# Designing a minibinder against a Paracoccaceae ASCH domain

The target was an ASCH domain-containing protein from Paracoccaceae, and the sequence used may represent just one domain of it.

Target sequence: MMVAYSFQRQFIEPIQMGIRDPFADGAKLQTIRAHRKRHARAGEMLQLYCGMRTKNCMKIVPDQECEDVFNIRFEVAKSAIKDIYIGLSEPCFELPKINEFAQADGFADADAMRDFWLASHGEGLFEGVLIKWFPEEHVAARTARALAA

The site included the target's C-terminal helix, which runs from acidic Glu136 and Glu137 through an alanine-rich stretch to Leu147 and Ala148. It also took in nearby strands, bearing Asp68, Phe70 and Lys132, and a loop containing Phe93, Leu95 and Pro96.

The starting binder had 92 residues: QDKLSKEEMEELKSAMKQIRELDPNVKFELQKFIEDGYKFVVLTFNLEGQQFFLVKFKGRPYFLLYFYKDGELERKMFSSEEVRNGKLNILE

Co-folded model of the target and the binder:
Amino acid sequence: MMVAYSFQRQFIEPIQMGIRDPFADGAKLQTIRAHRKRHARAGEMLQLYCGMRTKNCMKIVPDQECEDVFNIRFEVAKSAIKDIYIGLSEPCFELPKINEFAQADGFADADAMRDFWLASHGEGLFEGVLIKWFPEEHVAARTARALAA
Amino acid sequence: QDKLSKEEMEELKSAMKQIRELDPNVKFELQKFIEDGYKFVVLTFNLEGQQFFLVKFKGRPYFLLYFYKDGELERKMFSSEEVRNGKLNILE
Repeated sequence: MMVAYSFQRQFIEPIQMGIRDPFADGAKLQTIRAHRKRHARAGEMLQLYCGMRTKNCMKIVPDQECEDVFNIRFEVAKSAIKDIYIGLSEPCFELPKINEFAQADGFADADAMRDFWLASHGEGLFEGVLIKWFPEEHVAARTARALAA
Repeated sequence: QDKLSKEEMEELKSAMKQIRELDPNVKFELQKFIEDGYKFVVLTFNLEGQQFFLVKFKGRPYFLLYFYKDGELERKMFSSEEVRNGKLNILE
């Protein structure tokens, strides 16, 4: 039970960092995809490629077990990515956390994530799925740091 | 649907009881979070001048305990079975 996802070259190192040190800033532990007929489910194996469907296709890391898949939506604007909803209903992000989310998605910060999404999808509402392959411990640690401050 | 199960609430109550045995005057703050699609609660408390964060994700058979040691965030994991059996050894 496997599902394949293709990544741009810029995500090779962040994905590999996620294997070496999943708690490091910039470790990519998730991907956001538009809705389609078939996405991975929790417990299924993820095949993570760069250049899928090209002669230069390479597997970035050994297959990863999908931890969870969530619905996600957000607004792409020139000023920022905003109004991020993951799962049920509430916005998951206040301003201090959006950079951490961007880093978990393989970007340097929220501005880099915005620039990527502007270039790839333009302004407007994006709806899709958030596919994660690492335990929720990142979220717990991030929350504890915020509460301690 | 969005709340800890009855069993999970009893585990949390067991954890609180064990912490009160260490300090009967301990004060708890319980907060609910939804982050990156995960639903969890954080129980915040102080023992011996040290702040602790006990994290329980809905549907998971474990608790995560966070605290700072020498400026670094430390983590311990306790299974739900350990918590039910009175083995929440926070202070080592």

All structures and outcomes here were computed, so each shift in binding is a prediction and not a measurement. A script chose the changes and applied them to the running best. Changes such as Q51R always refer to the binder.

## The binder's strands and connecting loops

Predicted binding of the first mutant, given Q51R, V55E and F57Y, dropped. The changes put two charges on strand 3 and added a hydroxyl to an aromatic ring in the following loop. Neither the start nor the mutant could be placed reliably on the target, so contacts offered no explanation. The start remained the running best.

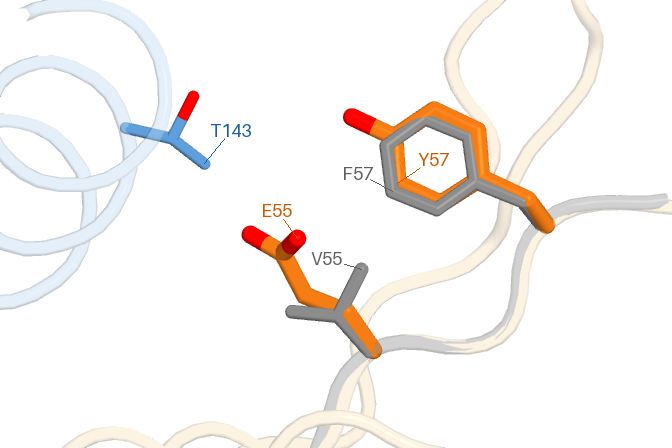
F57Y and V55E near target Thr143, with old side chains in gray, new ones in orange and target residues in blue. In every panel, a dashed line is a polar contact in that particular model; the description keeps to bonds found in a majority of the models.

E35L with F40V seemed to hurt modelled binding. Strand 1 traded an acid for a hydrophobic side chain, and strand 2 traded a ring for a small branched one. Again no dependable arrangement emerged to interpret, and both changes were dropped.

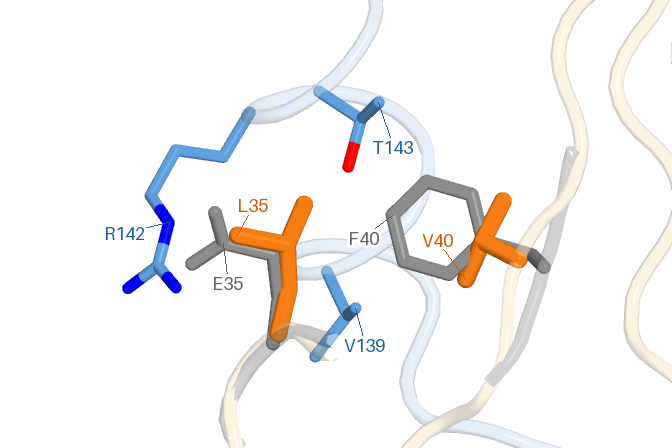
E35L and F40V with target Val139, Arg142 and Thr143.

With F57H and R60V, the binder was predicted to underperform the running best. The loop after strand 3 gained a more polar ring and lost a positive charge. Its position on the target stayed uncertain, leaving the cause unknown, and the start was retained.

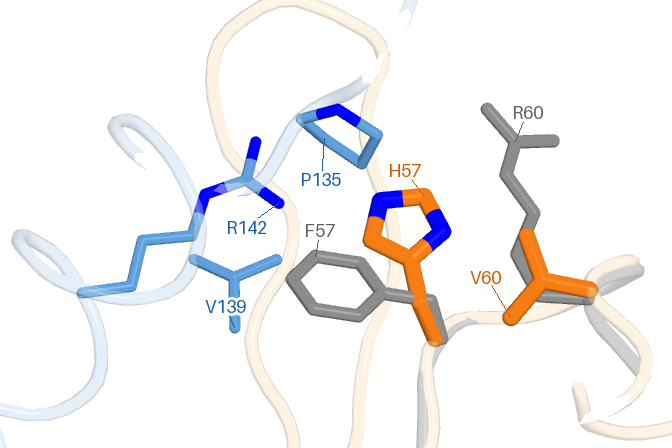
F57H and R60V with target Pro135, Val139 and Arg142.

Given K3F, I34V and D36A, computed binding rose, and the binder now had a credible placement. Val34 on strand 1 rested against target Cys92, while Ala36 in the next loop grazed target Phe93 and Lys132. The binder's Phe3 made no consistent contact. Removing an acid beside a hydrophobic patch may have made that loop easier to bury, but no change was isolated. All three were carried forward.

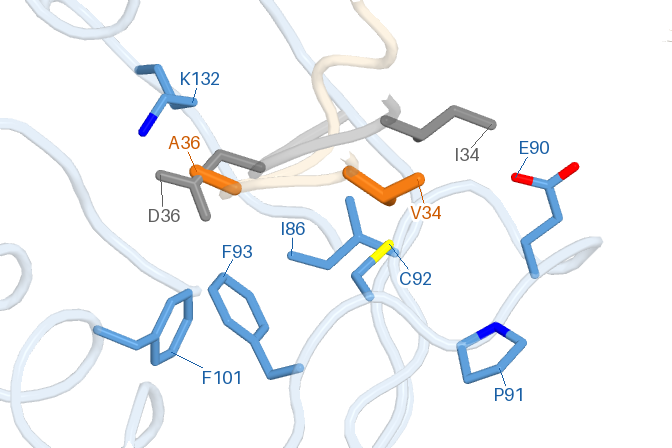
D36A and I34V with target residues including Cys92, Phe93 and Lys132.

## Along the target's C-terminal helix

F33R, F40L and F53H together appeared to hurt predicted binding. In the running best, these three phenylalanines on strands 1 to 3 covered the target helix: Phe33 met Thr143 and Leu147, Phe40 met Val139 and Thr143, and Phe53 met Ala144, Leu147 and Ala148. The mutant had no reliable placement and was discarded. Charged, smaller or more polar side chains probably covered this largely nonpolar surface less well.

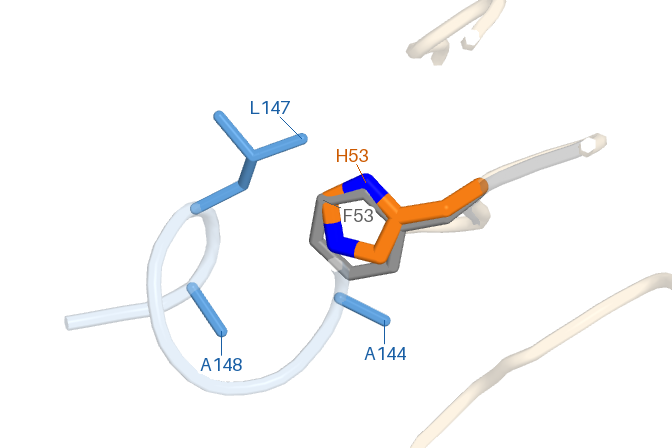
F53H, overlaid on the earlier design's pose, with target Ala144, Leu147 and Ala148.

The mutant carrying Q31M and R60Y underperformed the running best in the prediction. Gln31 on strand 1 had only brushed target Leu147, whereas the binder's loop residue Arg60 had formed salt bridges with target Asp68 and Glu136. Tyrosine cannot supply that charge, which may be why the mutant found no clear position. Neither change was kept.

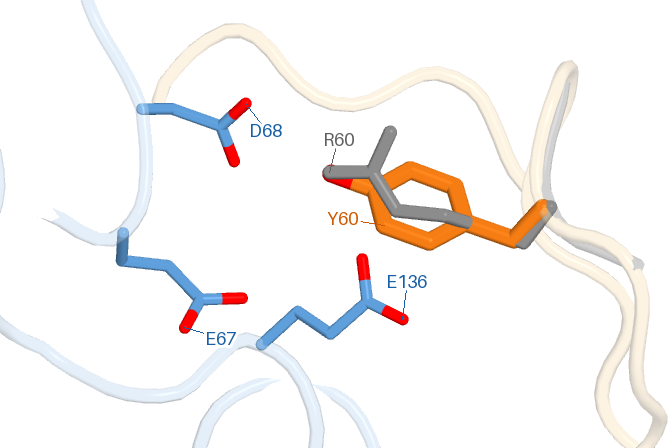
R60Y, overlaid on the earlier design's pose, with target Glu67, Asp68 and Glu136.

## The target's Phe93 loop and the flanks of its helix

Predicted binding, given K39M and K58N, rose sharply. Lys39 on strand 2 had paired with target Glu90, whereas Met39 lay against target Phe93 and Leu95. In the binder's loop, Lys58 had lacked a steady partner, and Asn58 lightly touched target Ile86 and Phe93. Elsewhere, binder Leu73 reached target Ala144, while binder Val55, Tyr62 and Leu64 lost contacts along the helix. Methionine's flexible, nonpolar chain plausibly suited the target loop, although the two changes were not separated. This mutant became the running best.

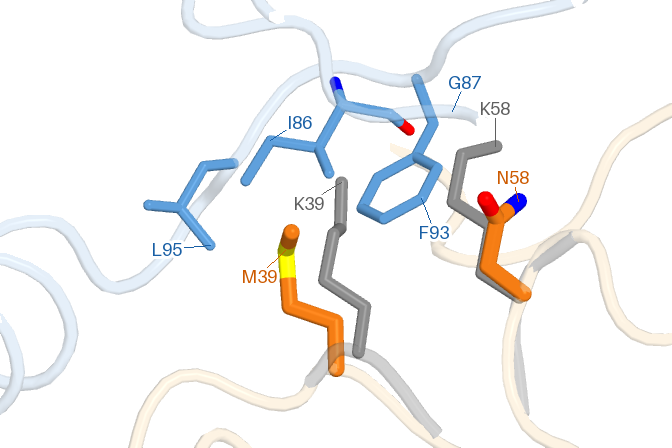
K39M and K58N with target Ile86, Gly87, Phe93 and Leu95.

E35I, F57H and R75Q seemed to hurt computed binding badly. Glu35 on strand 1 had formed a salt bridge with target Arg142, and Ile35 instead leaned on target Phe23 and Val139. Binder Phe57 had covered target Glu136 and Ala140, but His57 kept only Glu136. On strand 5, Gln75 hardly reached target Glu137, the salt-bridge partner of Arg75. New packing, including binder Tyr38 against target Phe134, apparently could not repay these losses, and the mutant was set aside.

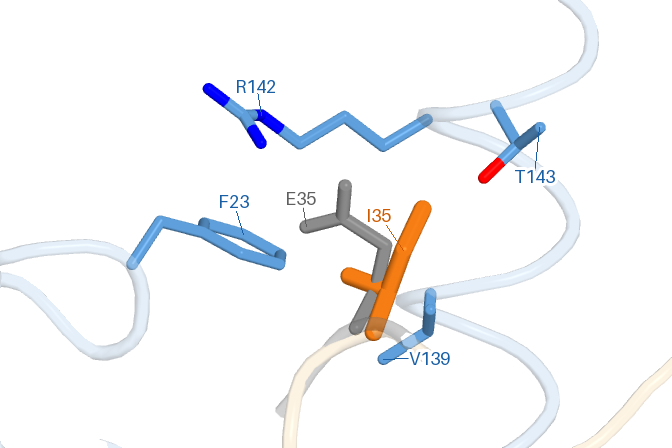
E35I with target Phe23, Val139, Arg142 and Thr143.

With F3N and Y38M, the binder was predicted to fall far short of the running best. Its Phe3 had by now settled on target Pro96. Tyr38 on strand 2 had nestled among target Lys132, Pro135, Glu136 and Val139 while hydrogen bonding to the backbone of Phe134. Methionine offers neither ring nor hydroxyl, and asparagine is a poor nonpolar partner for proline. Either loss could explain why the mutant lacked a convincing placement, and it was rejected.

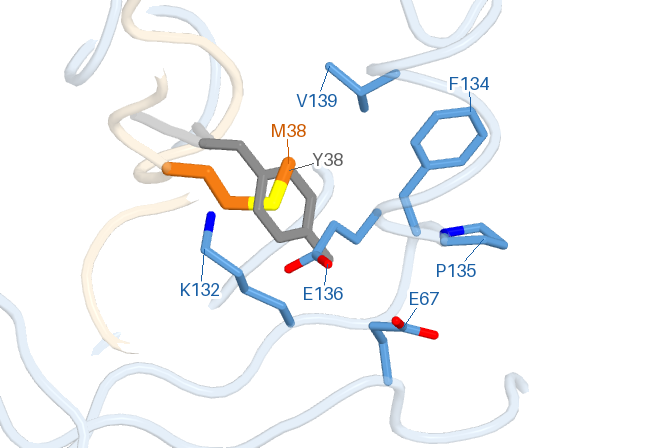
Y38M, overlaid on the earlier design's pose, with target residues including Lys132, Phe134 and Val139.

Modelled binding dropped with F33Y and R75H. Binder Tyr33 held on to target Thr143 but lost Leu147, and His75 only skimmed target Glu137. Binder Val55, Tyr62 and Tyr66 picked up helix contacts without rescuing the result. Histidine is mostly neutral, so the missing salt bridge probably mattered, as might the reduced cover of the leucine. The running best stood.

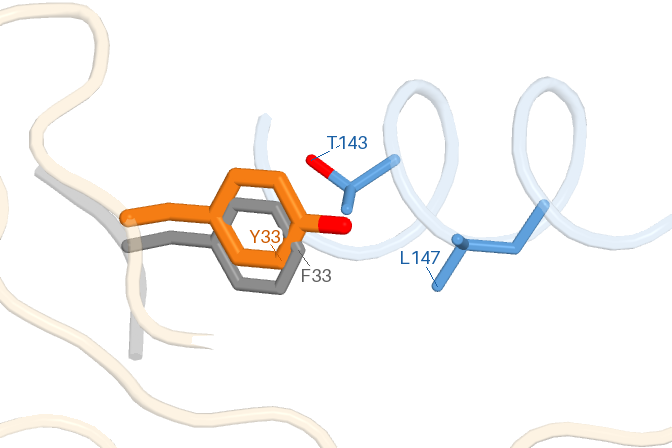
F33Y with target Thr143 and Leu147.

## Around the target's Phe70 and Glu136

F52Y with R60K seemed to help predicted binding. Position 52 on strand 3 made no lasting target contact with either ring. Binder Lys60 preserved the salt bridges to target Asp68 and Glu136, and packed against Leu88 in place of Asp68 and Phe70. Binder Tyr38 now reached target Phe70, the backbone of Ala36 hydrogen bonded to target Lys132, and Val34 exchanged target Glu100 for Pro96. The slimmer cation may have allowed a closer fit, though a contribution from F52Y could not be excluded. Both changes were carried forward.

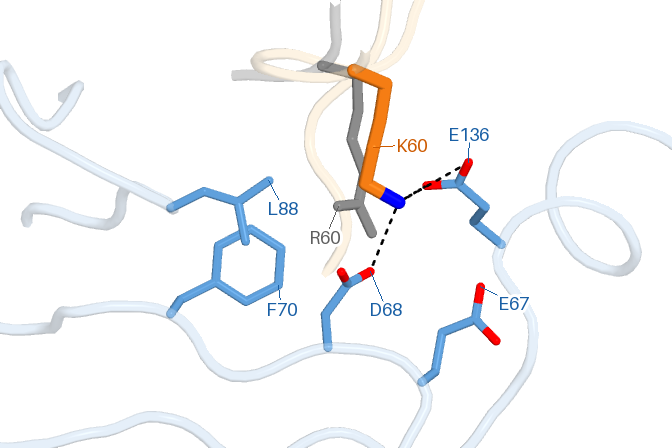
R60K with target Glu67, Asp68, Phe70, Leu88 and Glu136.

Assessed with Y38R and Y68F, the binder greatly underperformed the running best in predicted binding. Its Tyr38 had touched target Phe70, Lys132, Glu136 and Val139 and bonded to the Phe134 backbone, while Tyr68 on strand 4 had touched only target Ala148. The mutant could not be positioned with confidence and was dropped. Replacing a well-surrounded ring with a cation beside a target lysine looked the likelier cause.

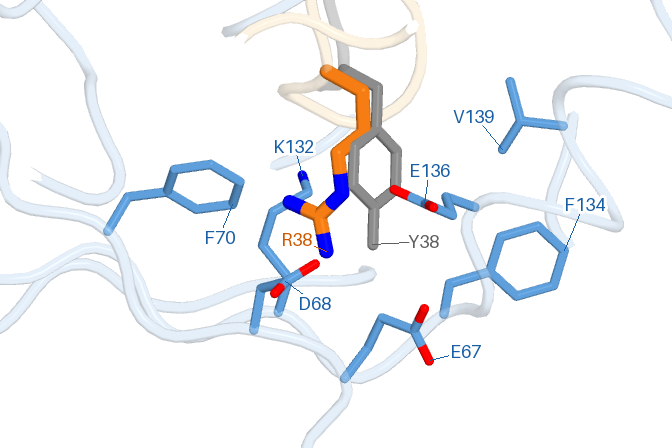
Y38R, overlaid on the earlier design's pose, with target residues including Phe70, Lys132 and Phe134.

## The binder's sheet over the target's alanines

Given M39K and Y66F, computed binding dropped steeply, and no trustworthy placement remained. Binder Met39 had rested on target Leu95. Tyr66 on strand 4 had covered target Ala140, Ala141 and Ala144 and hydrogen bonded to the backbone of Glu137. Restoring a charge beside the nonpolar loop and deleting the tyrosine hydroxyl were both plausible costs, the first consistent with the earlier gain when K39M came with K58N. Neither change was retained.

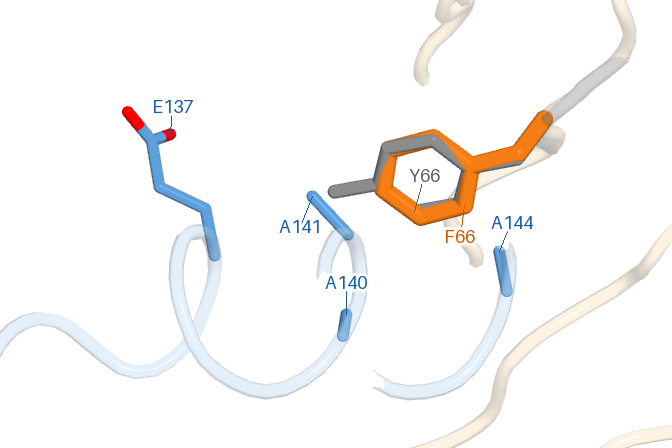
Y66F, overlaid on the earlier design's pose, with target Glu137, Ala140, Ala141 and Ala144.

F40A with F57A appeared to hurt modelled binding severely. Binder Phe40 had covered target Val139 and Thr143, and Phe57 had covered target Glu136 and Ala140. Methyl groups presumably could not span the space those rings had filled. The mutant had no well-defined position and was discarded.

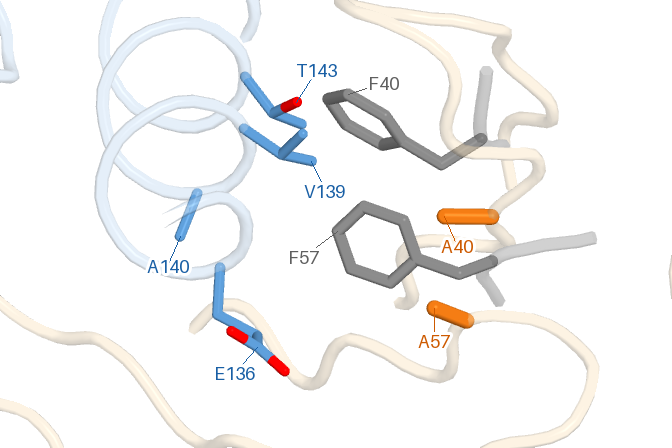
F57A and F40A with target Glu136, Val139, Ala140 and Thr143.

With Q18M and Y68F, the binder was predicted to outperform the running best. Position 18 on its first helix had no steady target partner before or after. Binder Phe68 kept target Ala148 and added Arg145, perhaps because a ring without a hydroxyl sat more easily along the arginine's aliphatic stem. An indirect effect of Met18 remained possible. Both changes were kept, and the result pointed further toward Y38R as the trouble in the earlier Y68F mutant.

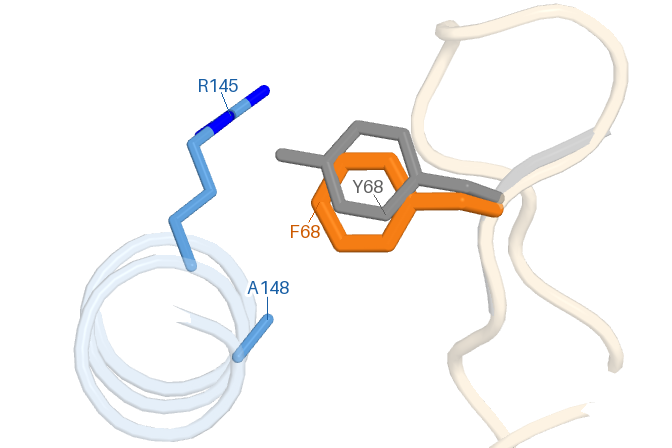
Y68F with target Arg145 and Ala148.

Predicted binding dropped with L73A and R75I, both on strand 5. Leu73 had lain against target Ala141 and Arg145, while Ala73 scarcely reached Arg145. Ile75 lost the salt bridge to target Glu137 and found no substitute. Binder Phe68 gained target Ala144 and the Gly71 backbone bonded to target Arg145, but Asn58 lost target Phe93. The lost packing and charge pairing likely outweighed the gains, and the mutant was not kept.

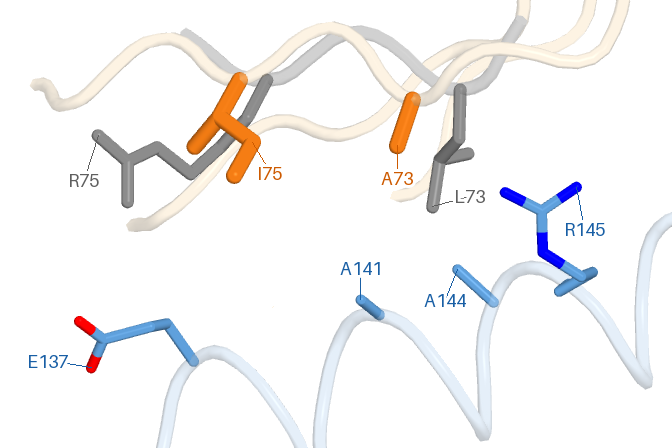
L73A and R75I with target Glu137, Ala141, Ala144 and Arg145.

## The whole interface

The overall best design carried K3F, Q18M, I34V, D36A, K39M, F52Y, K58N, R60K and Y68F. It had a confidently modelled interface and was predicted to bind far better than the start.

Final sequence: QDFLSKEEMEELKSAMKMIRELDPNVKFELQKFVEAGYMFVVLTFNLEGQQYFLVKFNGKPYFLLYFFKDGELERKMFSSEEVRNGKLNILE

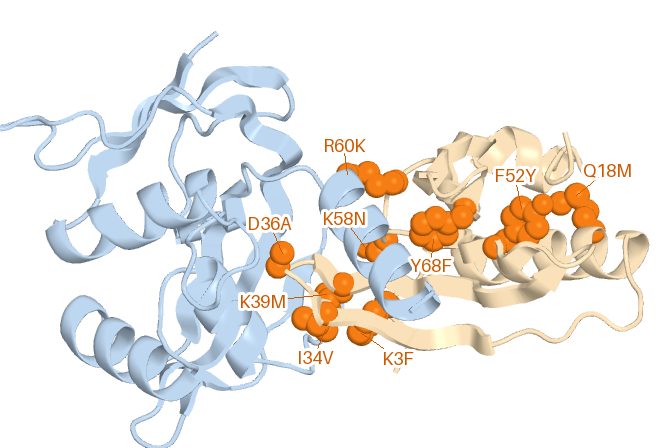
The final complex, with the target in pale blue, the binder in pale orange and side chains that differ from the start as orange spheres.

For this target, the predictions favored a binder that laid large nonpolar side chains over the alanine-rich helix: Phe33, Phe40, Phe53, Phe57, Phe68 and Leu73. They favored tyrosines at binder positions 38 and 66, where ring packing came with a hydrogen bond to the target backbone. The target loop around Phe93, Leu95 and Pro96 suited nonpolar partners, supplied by Phe3, Val34 and Met39. The target's acids suited cations, with binder Lys60 facing Asp68 and Glu136, and Arg75 facing Glu137.

Because changes always came in groups, each preference was an inference. Taken together, the predictions argued against shrinking the side chains that cover the helix or making them more polar, replacing Tyr38 or Tyr66, returning lysine to position 39, and removing the positive charge at binder position 60 or 75.